# Editing a nanobody against an archaeal prolyl isomerase

The nanobody covered a surface of archaeal peptidyl-prolyl cis-trans isomerase C where strands, helices and loops bring together aromatic and aliphatic side chains, with charged residues nearby. Every structure and every effect on binding described here was computed, not measured.

Target sequence: MGKNKYGKQYKAKGQNLKGSDRKGSPIKGGKMKASHILVEKFTKAQEIYENIKAGDNFEQLAHQHSICPSKKRGGNLGEFGKGDMVAEFWNATTKLKIGEISLPVKSTYGYHIIKRTG

Starting nanobody: QVQLVESGGGLVQPGGSLRLSCAASGRTFSSYAMNWVRQPPGKGLEWVSGINGDGSETTYADSVEGRFTIIRDNDKKMVYLQMTSLKTEDTAVYYCAKGPSSTLMGFLGYEGQGTQVTVSS

The two are predicted to dock like this:
């Protein structure tokens, strides 16, 4: 057990309780709801993530910085199923609880900050 | 599942015109807004235009508004991009992409090979 280069800490081995450890909220009817902020560069995505964690409004940041037309709706993508989105986006969203925001997610469009809303 | 095949690209001079086509397959085509996106040389994807499921609402990137027209034919499962007054900065591979619903939302799912548009003297 050790750390990776970005300060992640390893867990102690052999003392964990058996348990269900799902990362994301359940997917109802094969569909989720999300908003996102799409930017070209990773460093911009990191700044936006940190600003959201510091309390800045997600929808206002989407309006100001996103290069997706959803910026006009605060980043709202509405409801979507698997196959409606690129795999990277879908997979990252499945790992979020409702209300949770992702770290920057790379796709062919750039870098996404995703907020799962349903 | 919807599969998308783009065609109609080519080489044109500045000021020229082209019409791109996107043939869709599968059921429920009219349940999805459709979009054109493009990838200029050495750059990421950028959104160009979108049209809602029944074709009643269209929207355009500022850089193409007034020059490009998006059209859909739900009976033939086709989307078109009529391009006029082409500029060298319109050079890109063009893709069609479906949205997640019939309303104009984002554009994150494309599967085709795209069609190359080159605007050059």
């Amino acid at each position: 057990m050790g750390k990776n280069k970005y300060g992640k800490q390893y867990k102690a081995k052999g003392q964990n309780l058996k348990g269900s450890d799902r990362k994301g909220s359940p997917i109802k009817g094969g569909k989720m709801k999300a908003s996102h902020i799409l930017v070209e560069k990773f460093t911009k995505a990191q700044e936006i993530y940190e600003n959201i964690k510091a309390g800045d409004n997600f929808e206002q940041l989407a309006h100001q910085h996103s290069i997706c037309p959803s910026k006009k709706r605060g980043g709202n993508l509405g409801e979507f199923g698997k196959g409606d989105m690129v795999a990277e986006f879908w997979n990252a969203t499945t790992k979020l609880k409702i209300g949770e925001i992702s770290l920057p997610v790379k796709s062919t469009y750039g870098y996404h900050i995703i907020k799962r809303t349903g | 599942q919807v599969q998308l095949v783009e065609s109609g690209g080519g080489l044109v001079q500045p000021g020229g015109s082209l019409r791109l086509s996107c043939a869709a397959s599968g059921r429920t085509f009219s349940s999805y807004a459709m979009n054109w996106v493009r990838q200029p040389p050495g750059k990421g994807l950028e959104w160009v235009s979108g049209i809602n499921g029944d074709g009643s609402e269209t929207t355009y990137a500022d850089s193409v508004e007034g020059r490009f027209t998006i059209i859909r034919d739900n009976d033939k499962k086709m989307v078109y991009l009529q391009m006029t007054s082409l500029k060298t900065e319109d050079t890109a591979v063009y893709y069609c992409a479906k949205g997640p619903s019939s309303t104009l939302m984002g554009f994150l799912g494309y599967e085709g090979q795209g069609t190359q548009v080159t605007v050059s003297s």

Numbering runs sequentially along each chain and follows no antibody scheme. Each trial edited the best binder so far, called the baseline, and was compared with it.

## The binder's long loop between target D84 and R73

Trial 1 made the edit K98→N at the base of the binder's third hypervariable loop, CDR3, where lysine formed a salt bridge with target D84. Predicted binding was reduced. The variant could not be placed reliably, perhaps because short, neutral asparagine could not replace a long, positive side chain beside the aspartate.

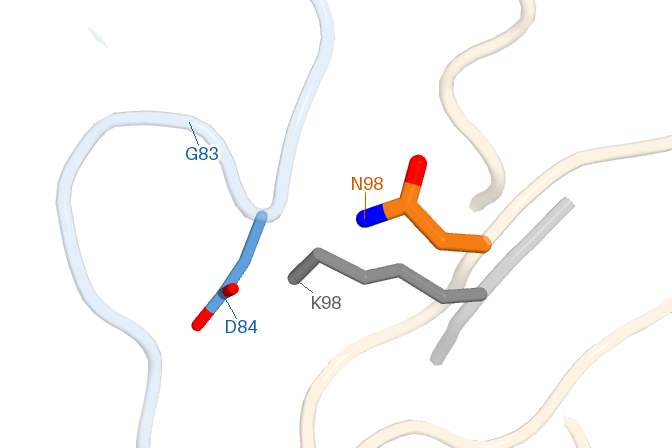
K98→N near target G83 and D84, with the old side chain in gray, the new one in orange and target residues in blue. The close-ups each come from a single predicted structure, whose polar contacts are dashed; only those that persist from model to model count as bonds in the text.

Trial 2 tested T103→N farther along CDR3, where threonine had no consistent partner. This left predicted binding essentially unchanged. Asparagine found no partner either, and binder M105 lost its packing against target L77 at little apparent cost.

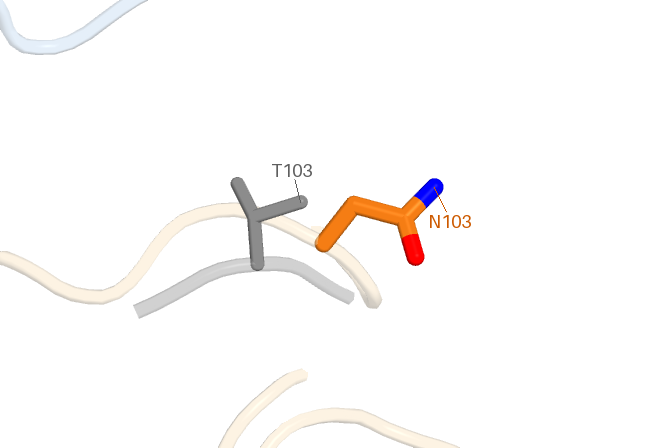
T103→N, with no target residue near enough to draw.

Trial 3 combined Y32→F and P100→M. Binder Y32, in CDR1, made no lasting contact, while P100 rested against target F80 and D84. The pair reduced predicted binding. No dependable pose emerged. Trading a compact ring for flexible methionine may have unsettled the loop, but the two edits were not separated.

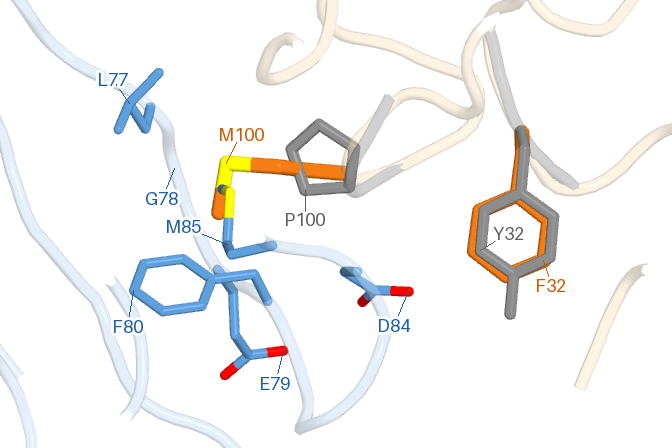
P100→M and Y32→F laid onto the baseline pose, with target L77, F80, D84 and M85.

In trial 4, K98→H and P100→K replaced the lysine paired with target D84 and the proline lying against target F80 and D84. Predicted binding was reduced, and the variant's placement was uncertain. Histidine is mostly uncharged at neutral pH, and a new lysine two positions along apparently could not make up for the original charge and ring.

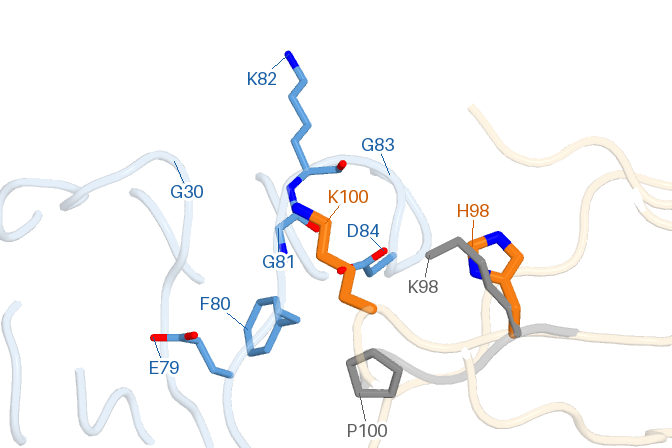
K98→H and P100→K laid onto the baseline pose, near target G30 and the stretch from E79 to D84.

Trial 5 paired T103→S with L104→Q. Binder T103 had no regular contact, and L104 made a backbone hydrogen bond to target R73. Predicted binding stayed about level. Serine grazed target R73, glutamine lay against target L77, and binder F107 gained packing with target H36 and H112. These added contacts brought no evident advantage.

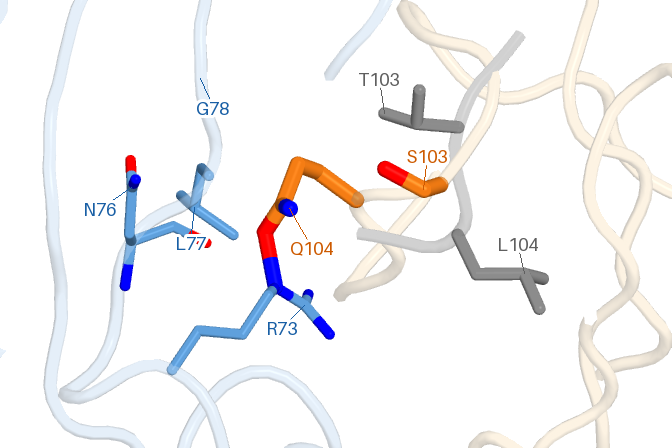
T103→S and L104→Q beside target R73, N76, L77 and G78.

Trial 6 introduced Y32→R at the CDR1 tyrosine that lacked a stable contact. There was little change in predicted binding. Arginine formed a salt bridge with target D84 and binder F107 reached target H36 and H112, while binder M105 left target L77. The gains may have been offset by that loss or by the cost of stripping water from charged groups. The starting design remained the baseline.

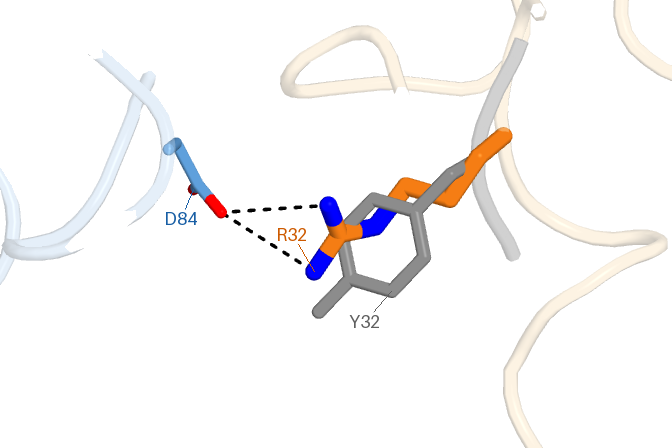
Y32→R with target D84.

## Target D84 and the hydrophobic patch around F89

Trial 7 made K98→R and F107→P. Binder K98 had its salt bridge to target D84, while F107 leaned on target Y109 and made a backbone hydrogen bond to it. Predicted binding was greatly improved, and both edits entered the baseline.

The pose shifted. Binder P107 nestled among target H36, L77, M85, F89, Y109 and H112, with a main-chain hydrogen bond to target V86, whereas R98 only brushed target D84. Binder D62 gained a salt bridge with target K72, and binder M105 moved from target L77 to P69 and S70. A compact, rigid proline plausibly fitted this patch more closely than phenylalanine, though this trial alone could not apportion the credit.

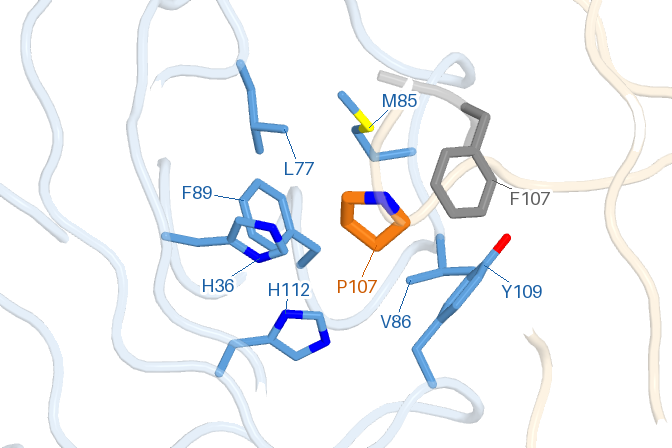
F107→P with the old binder laid onto the new pose, among target H36, L77, M85, V86, F89, Y109 and H112.

Trial 8 tested T103→S alone, with the threonine now hydrogen-bonded to the backbone of target L77. Predicted binding was practically unchanged. Serine kept that bond, suggesting that threonine's methyl group contributed little. The baseline kept T103.

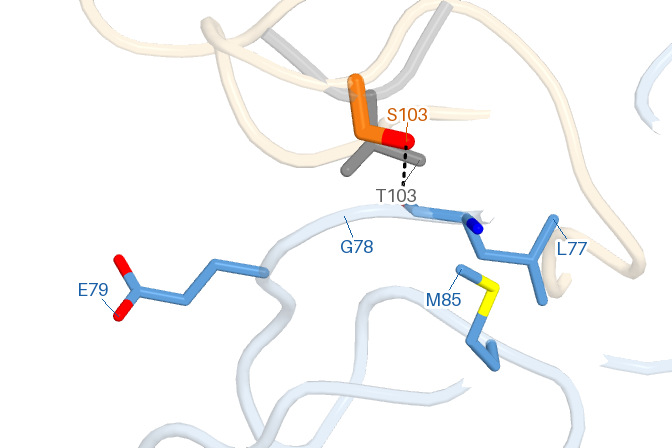
T103→S beside target L77, G78, E79 and M85.

Trial 9 made P100→Y, where the proline sat against target D84. This sharply reduced predicted binding. The variant had no trustworthy pose. Like the earlier methionine and lysine, tyrosine is larger than proline and frees the backbone, so crowding or a loss of loop shape could explain all three results.

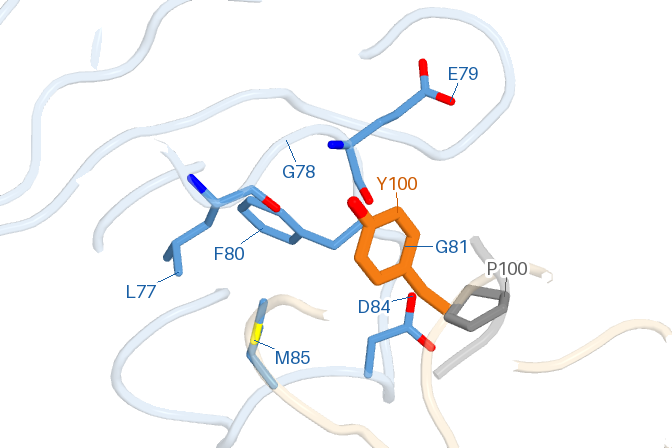
P100→Y laid onto the baseline pose, near target L77 through G81, D84 and M85.

## Around target R73, L77 and M85

Trial 10 combined T103→D and G109→A. Binder T103 bonded to the backbone of target L77, and G109 shared a main-chain hydrogen bond with target D84. Predicted binding improved, and both edits were carried forward.

Alanine kept the main-chain bond, while aspartate only skimmed target R73. Binder V37 gained packing against target Y109, and binder L104 against target L77 and M85. Binder D62, M105 and L108 lost their contacts with target K72, S70 and M85, respectively. Alanine may have steadied a backbone that glycine left flexible, although the aspartate could also have contributed.

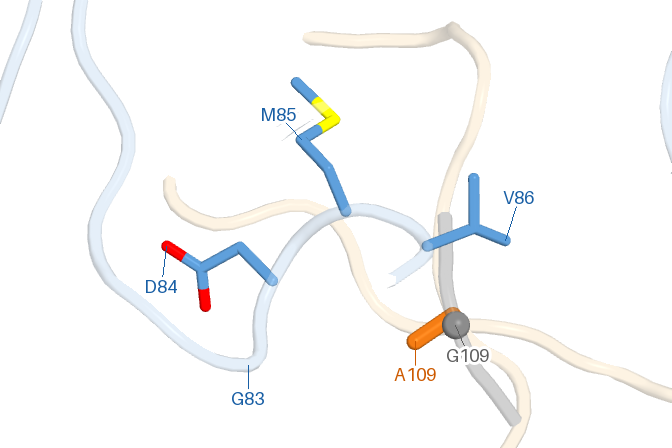
G109→A beside target G83, D84, M85 and V86.

Trial 11 made the reversion R98→K, at a point when arginine had only a faint contact with target D84. Predicted binding held about steady, and R98 was retained. Lysine made no persistent contact. Either positive residue seemed acceptable, which pointed to F107→P as the likelier source of the gain in trial 7.

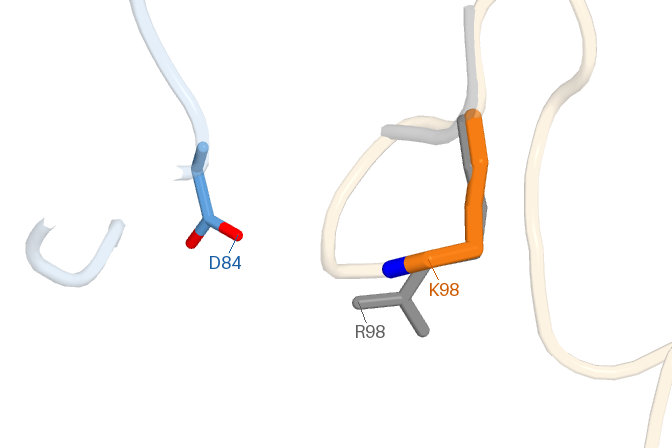
R98→K with target D84.

In trial 12, D103→A removed the carboxylate that lightly touched target R73. Predicted binding was much the same, so D103 stayed. Alanine grazed target L77, and the contacts gained and lost elsewhere in trial 10 reverted. That earlier improvement therefore seemed to depend on neither the aspartate nor those rearrangements, leaving binder A109 as the more probable cause.

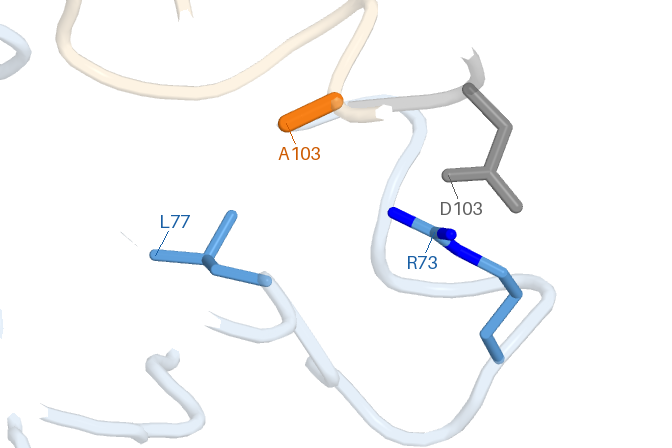
D103→A near target R73 and L77.

Trial 13 tested L104→T, where leucine packed against target L77 and M85. The edit improved predicted binding and joined the baseline. Threonine made only glancing contact with those residues, but binder L108 and A109 now packed against target M85. A smaller side chain may have let the rest of the loop settle more closely.

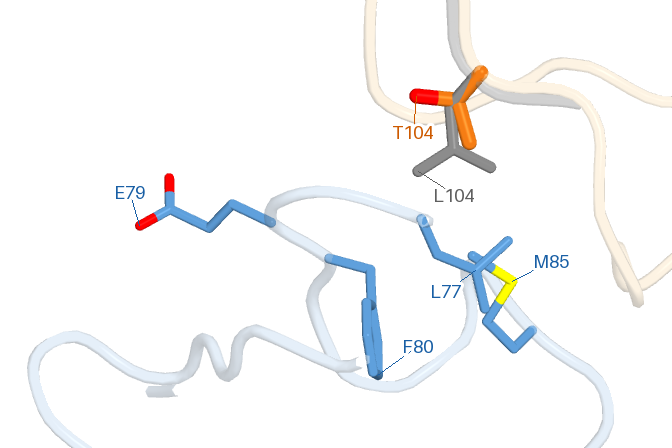
L104→T beside target L77, E79, F80 and M85.

Trial 14 made D103→N. In this baseline, the aspartate had both a salt bridge and a backbone hydrogen bond to target R73. Predicted binding was nearly unchanged, and the edit was not kept. Asparagine scarcely reached that arginine, so the charge pair appeared to add little, as is common for salt bridges exposed to water.

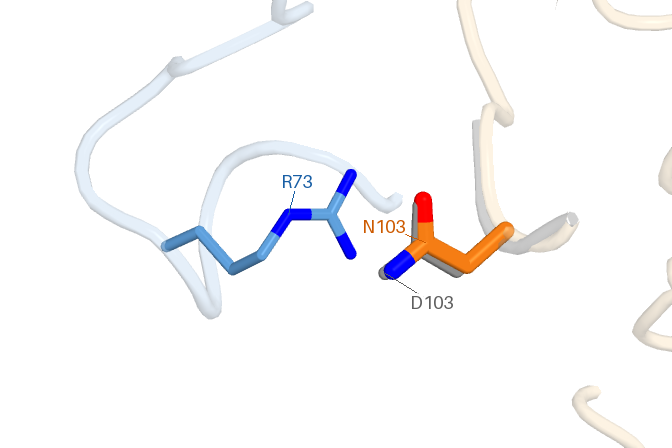
D103→N with target R73.

## CDR1 and the flanks of the hydrophobic patch

Trial 15 introduced A33→S in CDR1, where alanine had no consistent contact with the target. Predicted binding was improved, and S33 passed into the baseline. Serine had no consistent contact either, so the contacts did not explain the gain.

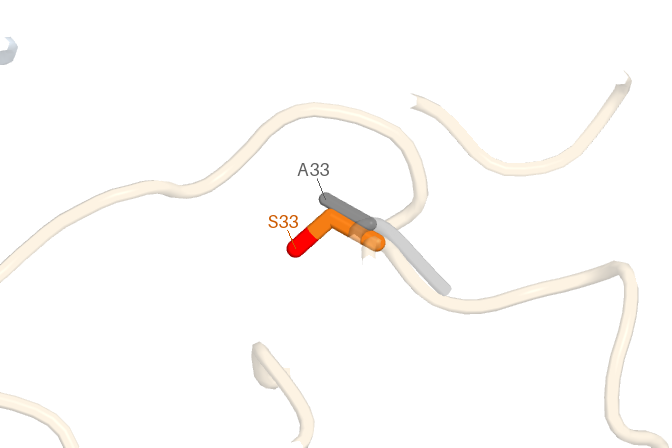
A33→S, with no target residue close enough to show.

Trial 16 combined R98→G and D103→S, at residues then forming salt bridges with target D84 and R73, respectively. A large reduction in predicted binding followed. Both contacts became marginal, binder V37 lost target Y109, and binder P107 lost target L77. Because neutral residues had been tolerated at position 103, the loss of arginine to flexible glycine was the likelier cause, though it was not tested alone.

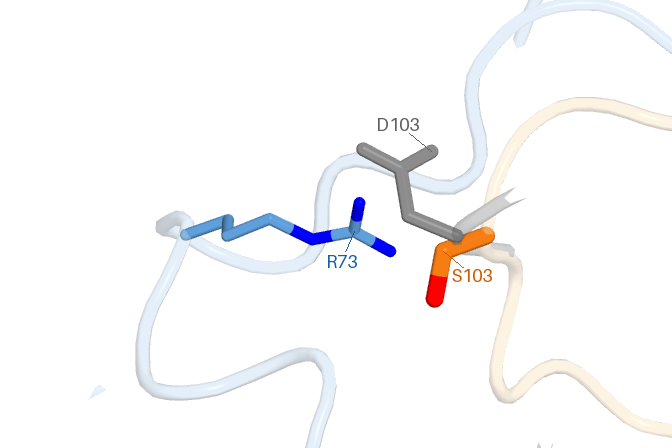
D103→S with target R73.

Trial 17 paired D103→E with T104→M. Binder D103 was bridged to target R73, and T104 lightly touched target L77 and M85. Together the edits reduced predicted binding, and neither was kept. Glutamate preserved the salt bridge and added packing against target L77, but methionine found no stable partner. Binder M105 gained target S70, while binder V37 lost target Y109. Renewed bulk at position 104 may have undone the benefit of threonine, although a cost from glutamate could not be excluded.

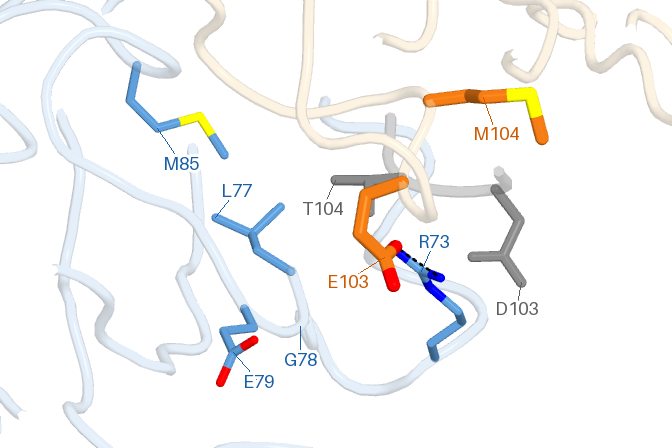
D103→E and T104→M near target R73, L77, G78, E79 and M85.

## The whole interface

The best design overall came from trial 15 and carried A33→S, K98→R, T103→D, L104→T, F107→P and G109→A. Its predicted binding was greatly improved over the start, and its interface was modelled with confidence.

Final nanobody: QVQLVESGGGLVQPGGSLRLSCAASGRTFSSYSMNWVRQPPGKGLEWVSGINGDGSETTYADSVEGRFTIIRDNDKKMVYLQMTSLKTEDTAVYYCARGPSSDTMGPLAYEGQGTQVTVSS

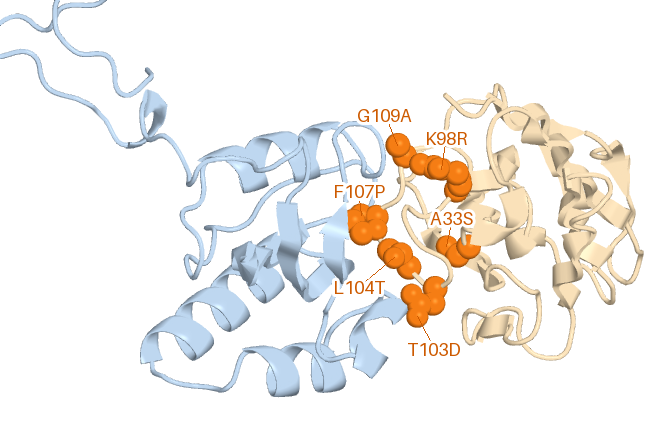
The final complex, with the target in pale blue, the binder in pale orange and side chains that differ from the start as orange spheres.

The predictions favored a binder centered on proline at 107, seated among target H36, L77, M85, F89, Y109 and H112 and bonded through its backbone to target V86. Beside it, hydrophobic L108 and small A109 on the binder covered target M85 and made backbone hydrogen bonds to target Y109 and D84, respectively. The binder's unedited framework added support, with V37 against target Y109, L45 against target T108 and Y109, and W47 joining CDR3's M105 against target P69.

Elsewhere on the binder, the predictions favored arginine or lysine at 98 near target D84, proline at 100 against target F80, D84 and M85, and threonine over leucine at 104. Serine at 33 was preferred to alanine for reasons unknown, while position 103 accepted several small residues, charged or neutral. The results argued against neutral residues at 98, large replacements at 100, and lengthening 103 and 104 together. A salt bridge at 32 or 103 was not enough by itself to improve predicted binding, which appeared to depend more on how closely the loop fitted the hydrophobic patch.